# Minibinder substitutions against a Roadblock/LAMTOR2 domain-containing protein

Target, a Roadblock/LAMTOR2 domain-containing protein: MRDRLMQDILEHEGIQWVALIGPDALPIANAPDNPDAEAIVANWHGLDFLASETPAKMMIRTNEAILLSNRVDENRILLAVASQAVNVGSARSVLQDAAARILDLP

Starting binder and first working design: GRLERVKRRARKIERTFAEEGHGAGFSIVAAGSDDDVEVFVRLYLPKDPEISRAVLELFEREFKALMAAFAAPDN

This is the structural model for those sequences.
Amino acid sequence: MRDRLMQDILEHEGIQWVALIGPDALPIANAPDNPDAEAIVANWHGLDFLASETPAKMMIRTNEAILLSNRVDENRILLAVASQAVNVGSARSVLQDAAARILDLP
Amino acid sequence: GRLERVKRRARKIERTFAEEGHGAGFSIVAAGSDDDVEVFVRLYLPKDPEISRAVLELFEREFKALMAAFAAPDN
Repeated sequence: MRDRLMQDILEHEGIQWVALIGPDALPIANAPDNPDAEAIVANWHGLDFLASETPAKMMIRTNEAILLSNRVDENRILLAVASQAVNVGSARSVLQDAAARILDLP
Repeated sequence: GRLERVKRRARKIERTFAEEGHGAGFSIVAAGSDDDVEVFVRLYLPKDPEISRAVLELFEREFKALMAAFAAPDN
């Protein structure tokens, strides 16, 4: 369910890693589970601050990667790391749709 | 409101990067509404790893200040 939805997001061309982050900056779900994806996230110098108080949506574009976030609710945020080649508009739409679906899950 | 606080901090962060950012390309824009703030950052890192690390440290410091402005109560 949430794992399938994470996999659906990852199917978007250019999205390299996605995670649903809970109240204590703890990942509830992520895709993929392999260590290379975790290393990509780790290069962002303690991005755990994004899990506490963040705007509804953020995009941080660097010369290496794009970080996208979309708040699900007051306790959860959806984060994705994407390549520079990603279609930003469609990636943002995929994350926004996914966040809405997560909010609607029983 | 919250959007205006975040916009003011974003402008301050751009000035800080102009003076302390080691020539790194940088911009930050806040948009949306008080209930739906969006933040867009462009950060172009120099090739030199020592300079790149310093720029990232500056970015982390300044971005945490932005989040503090976002979280601050209206008054």

Every structure and binding effect described here was computed, not measured.

## The binder's second strand and the end of its second helix

The predicted binding call for L43F with F70Y was essentially no change, so neither was kept. Binder Phe43 retained leucine's backbone hydrogen bond to target Arg61 and added packing against Trp44, Ile60 and Thr62. Binder Phe70 had rested on target Glu53, Thr54 and Pro55, whereas tyrosine held only Pro55. Gains and losses may have cancelled.

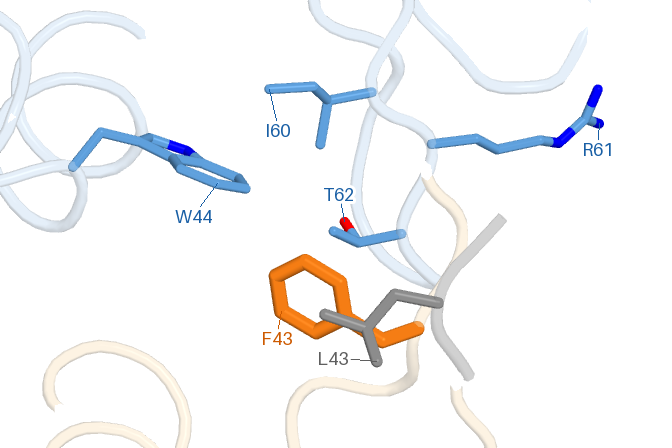
L43F beside target Trp44, Ile60, Arg61 and Thr62, with the old side chain gray, the new one orange and target residues blue. Here and below, any dashes link polar atoms that lie close in one sampled model; the discussion ignores those that don't recur across predictions.

The next design carried V41D and F70Q, and predicted binding declined steeply. Binder Val41 had paired with the backbone of target Met59 and Arg61 and leaned on Ile60. The variant could not be placed reliably. Burying a carboxylate beside isoleucine was a plausible cost, though the substitutions were not separated.

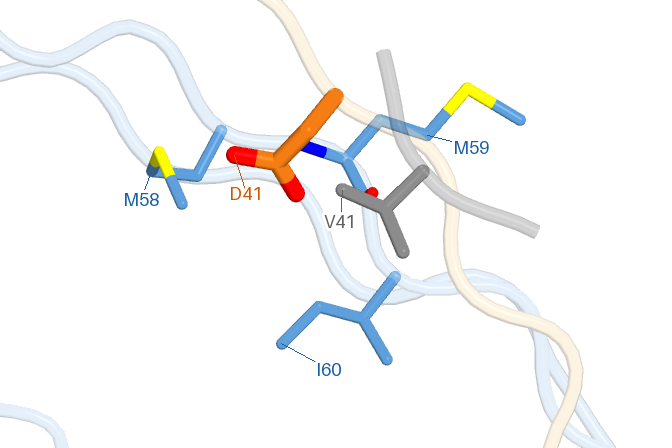
V41D near target Met58, Met59 and Ile60.

The binder bearing F70H was predicted to stick far better, and it became the working design. Histidine kept phenylalanine's contact with target Pro55 and formed a hydrogen bond to the backbone of Glu53. A compact ring that can both pack and donate a hydrogen bond apparently suited this target loop.

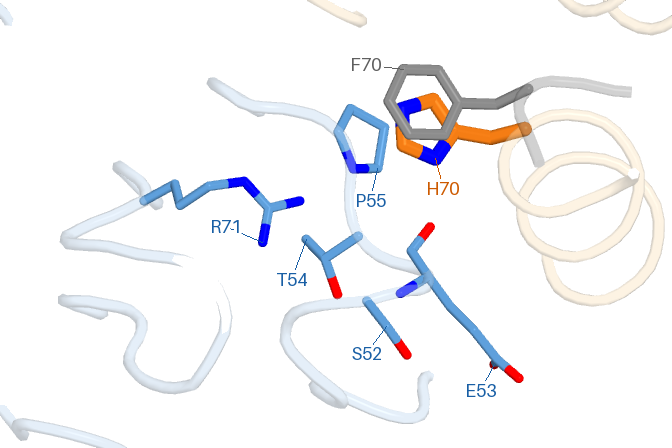
F70H beside target Glu53, Thr54 and Pro55.

When H70Y was introduced, modelled binding weakened, and histidine stayed. Tyrosine lay against target Thr54 and Pro55 but lacked the bond to Glu53, perhaps because its hydroxyl sat too far out on the ring.

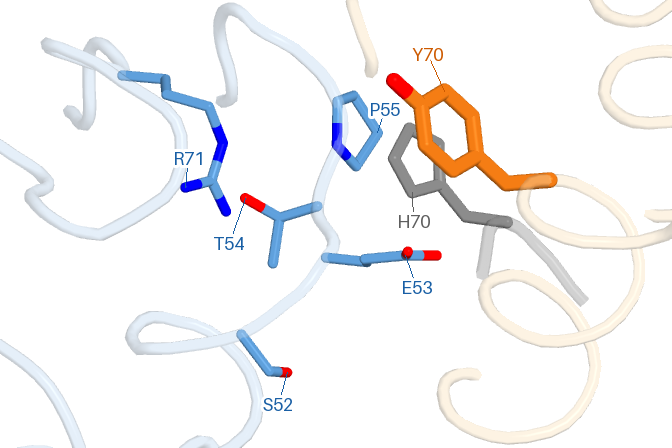
H70Y beside target Glu53, Thr54 and Pro55.

R42G with H70Y: a far worse predicted binder. Tyrosine again gave up the bond to target Glu53. Binder Arg42 had packed against target Arg61 despite their like charges, while glycine scarcely reached it. The steeper fall than with H70Y alone suggested that glycine cost packing or strand rigidity.

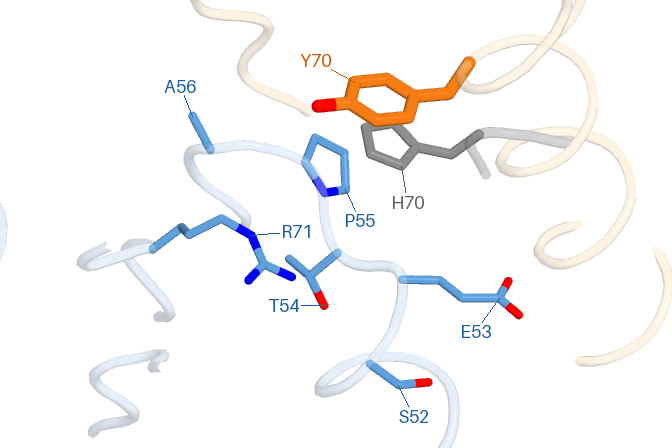
H70Y near target Glu53, Thr54, Pro55 and Ala56.

## The strand, its following loop and the helix face

The computed call for L43K with L45K was a large loss. Binder Leu43 on the strand and Leu45 in the loop had made backbone hydrogen bonds to target Arg61 and Asn63, respectively. No dependable bound arrangement emerged with the lysines, possibly because they crowded positive charge near target Arg61.

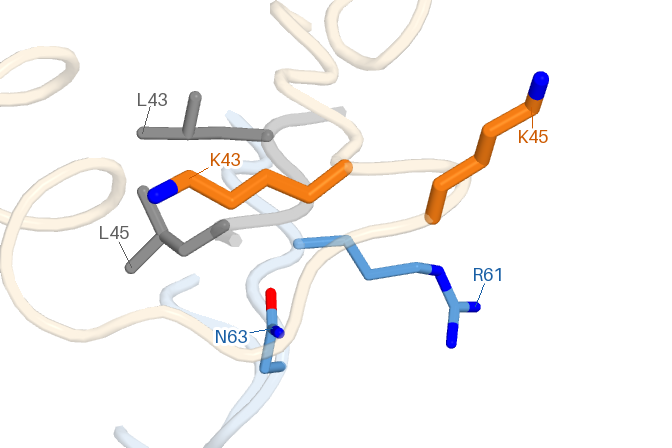
L43K and L45K laid onto the earlier design's pose, near target Arg61 and Asn63.

The second helix received F59R and A71I, and predicted binding dropped sharply. Binder Phe59 had touched target Trp44, and binder Ala71 target Glu53. Neither replacement held a stable contact, and the binder shifted on the target. A charge at a hydrophobic site or a bulky branch in alanine's place could have been responsible.

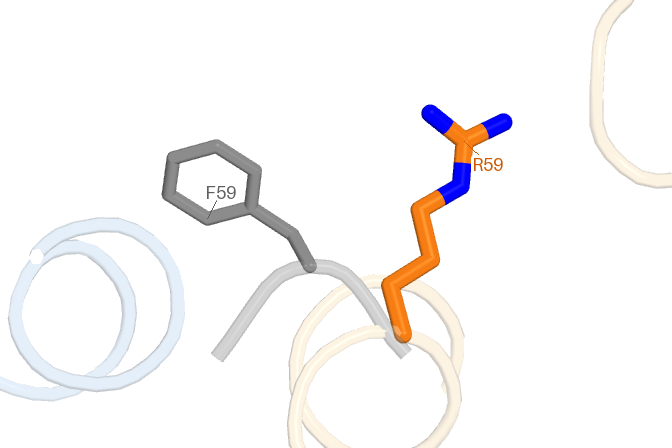
F59R with the old binder laid onto the new pose and no target residue close enough to draw.

The design bearing Y44D and E60R was expected to stick better, and both substitutions entered the working design. On the binder helix, Glu60 had only grazed target Asn43 and His45, whereas arginine, a longer side chain and a hydrogen-bond donor, bonded to the Asn43 backbone. Binder loop position 44 stayed peripheral, near target Asn63. The new bond was a likely contributor, but neither substitution was tried alone.

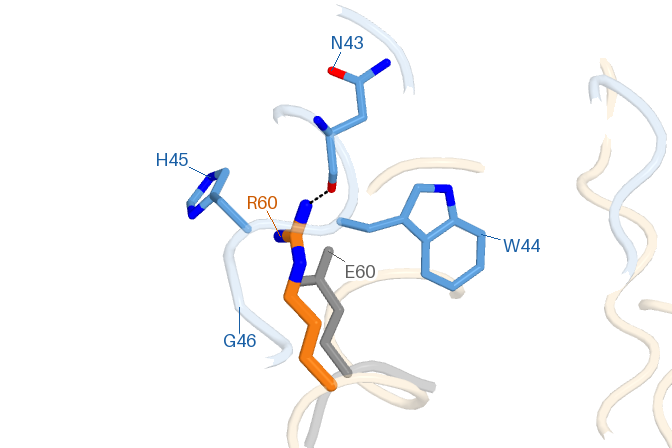
E60R beside target Asn43, Trp44, His45 and Gly46.

When E38R and V41R were introduced, computed binding weakened greatly. Binder Glu38 had formed salt bridges with target Lys57 and Arg92, and binder Val41 had sat against target Ile60. The variant's placement was uncertain, so charge repulsion at 38 and crowding at 41 remained inferences.

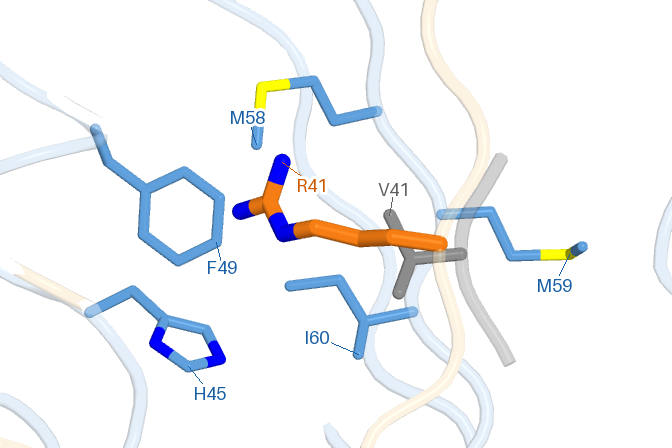
V41R near target Phe49, Met58, Met59 and Ile60.

V37R: a much worse predicted binder. Val37, early in the binder's second strand, had rested on target Pro55 and paired with the backbone of Ala56 and Lys57. Arginine merely brushed these residues, suggesting that the small, strand-favoring valine helped seat this end.

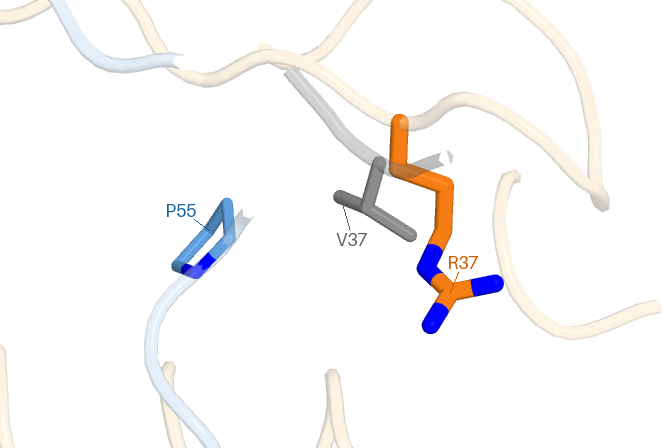
V37R beside target Pro55.

The predicted call for S52K with F63I was a gain, and both helix substitutions joined the working design. Binder Ser52 had lacked a lasting contact, while lysine reached target Glu64 in a salt bridge. Binder Ile63 kept phenylalanine's contact with target Leu47 but left Met58, which binder Val39 now met. Binder Leu45 gained packing against target Thr62 and Glu64, although binder Arg60 lost its bond to target Asn43. Charge pairing and repacking may both have helped.

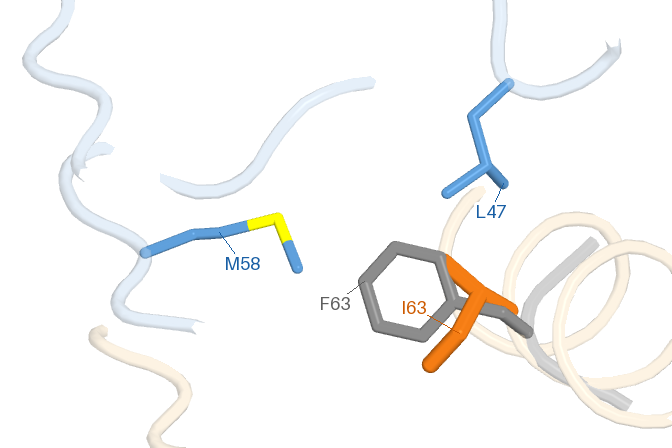
F63I beside target Leu47 and Met58.

V37R was then made in this updated working design, and the modelled outcome was a decline. This time the backbone bonds to target Ala56 and Lys57 survived, which may explain the milder penalty. Valine's packing against target Pro55 was again lost, and binder Ile63 also left target Leu47.

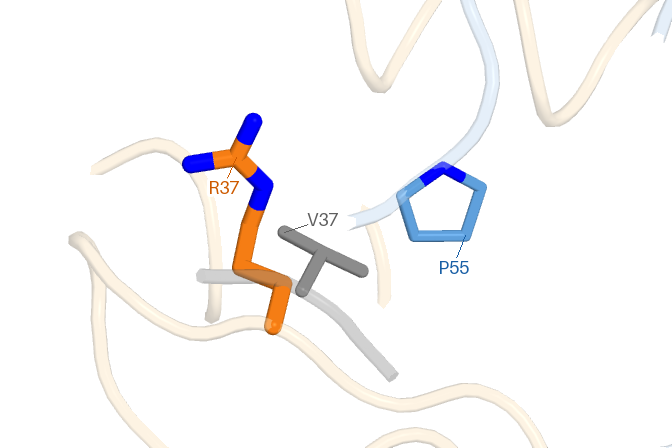
V37R in the updated working design, beside target Pro55.

## The middle of the strand and the interface edges

The binder bearing F40M and L66W was predicted to stick far worse than the working design. On the strand, binder Met40 kept phenylalanine's contact with target Met59 but not Arg92. On the helix, binder position 66 went from skimming target Pro55 to skimming Thr54. Binder Val37 lost its hold on target Pro55 and Ala56, and binder Glu38 its salt bridge to target Lys57, suggesting that the pair unsettled the start of the strand.

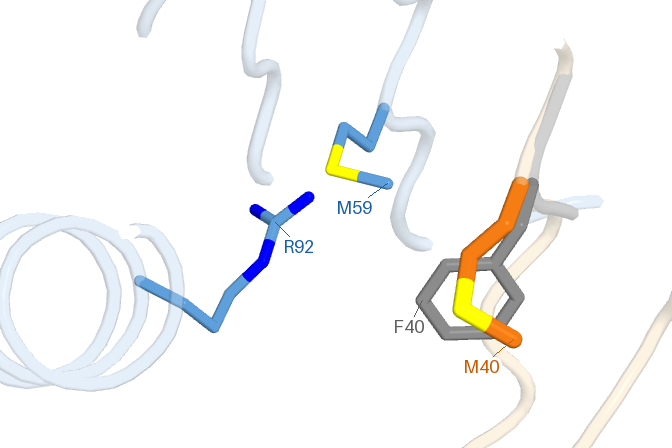
F40M beside target Met59 and Arg92.

When F40V was introduced alone, predicted binding was essentially unchanged, and Phe40 stayed. Valine likewise touched target Met59 but not Arg92, and binder Glu38 lost its salt bridges. The contacts did not explain this tolerance. It did suggest that losing the Arg92 packing was insufficient to account for the previous design's fall.

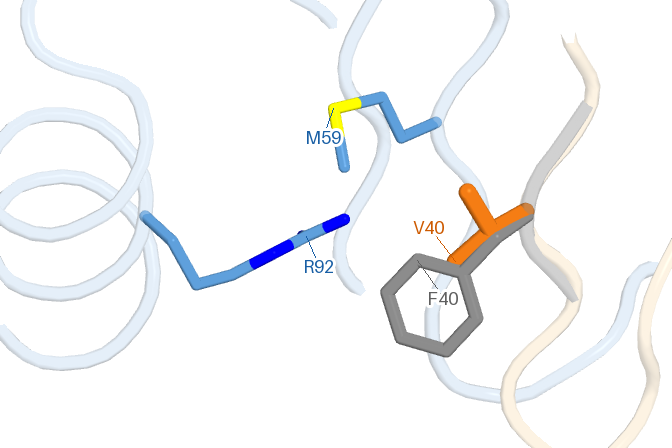
F40V beside target Met59 and Arg92.

L45S with H70S: a worse binder by prediction. Binder Ser45 retained the backbone bond to target Asn63 but shed leucine's packing against Thr62 and Glu64. Binder Ser70 kept neither of histidine's contacts with target Glu53 and Pro55, and binder Val37 came unpaired. Serine was probably too short to fill either site.

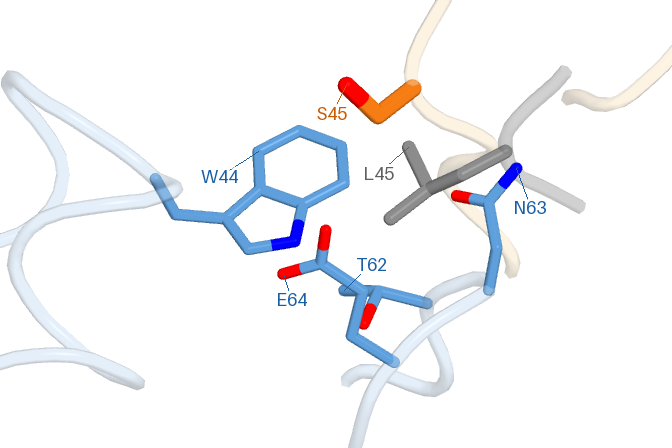
L45S near target Trp44, Thr62, Asn63 and Glu64.

The computed call for E38Y with H70R was a large loss. Binder Tyr38 still lay against target Lys57 but could not replace glutamate's salt bridges. Binder Arg70 lost histidine's bond to target Glu53 and only grazed Thr54 and Ala56, while binder Val37 again came unpaired. Either substitution could have loosened this end of the interface.

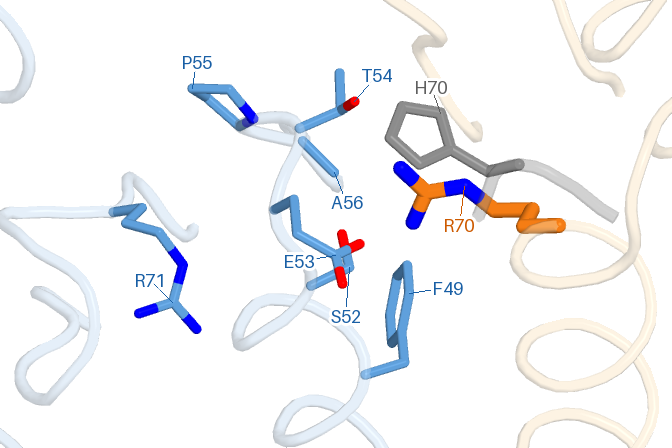
H70R near target Glu53, Thr54, Pro55 and Ala56.

L56F was made in the binder's second helix, and the predicted outcome was no appreciable change, so leucine stayed. Phenylalanine settled against target Trp44, which leucine had hardly reached, and binder Ile63 gained contact with target Met58. The contacts did not show why this extra packing brought no benefit.

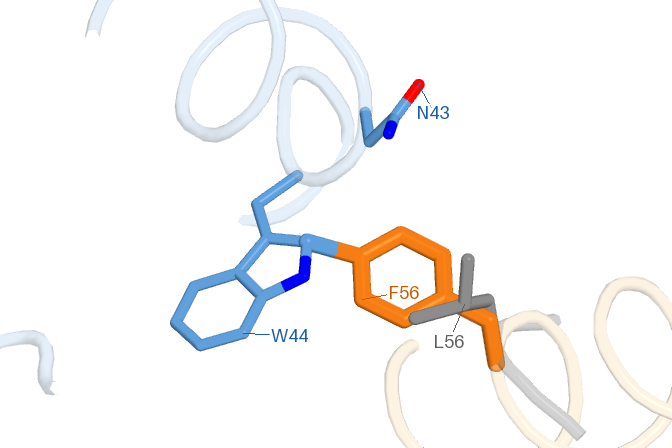
L56F beside target Asn43 and Trp44.

## The whole interface

The best design carried Y44D, S52K, E60R, F63I and F70H. It was predicted to bind far better than the start, with a confidently modelled interface.

Final sequence: GRLERVKRRARKIERTFAEEGHGAGFSIVAAGSDDDVEVFVRLDLPKDPEIKRAVLELFRREIKALMAAHAAPDN

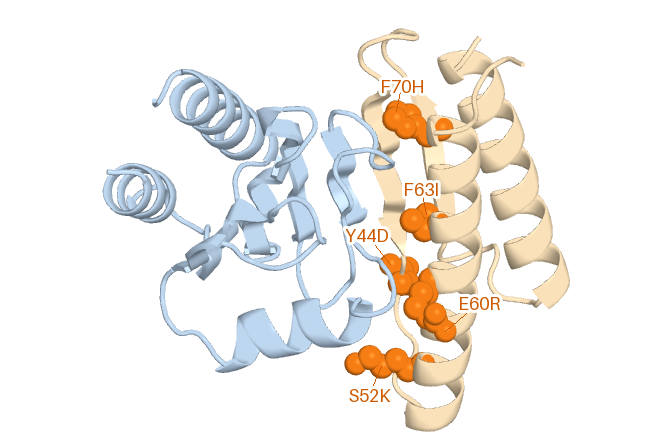
The final complex, with the target pale blue, the binder pale orange and side chains that differ from the start as orange spheres.

The predictions favored a binder strand, Val37 to Leu43, paired backbone to backbone with target Ala56 to Arg61. Compact hydrophobic valines at binder positions 37, 39 and 41 covered target Pro55, Met58 and Ile60, and an acid at binder position 38 faced target Lys57 and Arg92. Binder position 40 accepted phenylalanine or valine, while leucine at 45 extended the packing to target Thr62 and Glu64.

On the binder helix, the clearest preference was histidine at 70, which rested on target Pro55 and bonded to the Glu53 backbone. Binder Phe59, Ile63, Met67 and Ala71 supplied a nonpolar face. Long basic side chains at binder positions 52 and 60, ending up near target Glu64 and Gly46 respectively, were favored too, though each arrived with a partner substitution.

In the binder, the predictions disfavored arginine at 37, tyrosine in place of His70 and, alongside that tyrosine, glycine at 42. Paired substitutions also cautioned against charges at 41, 43, 45 or 59, and against removing the acid at 38. Added aromatic packing against target Trp44 came with no predicted gain.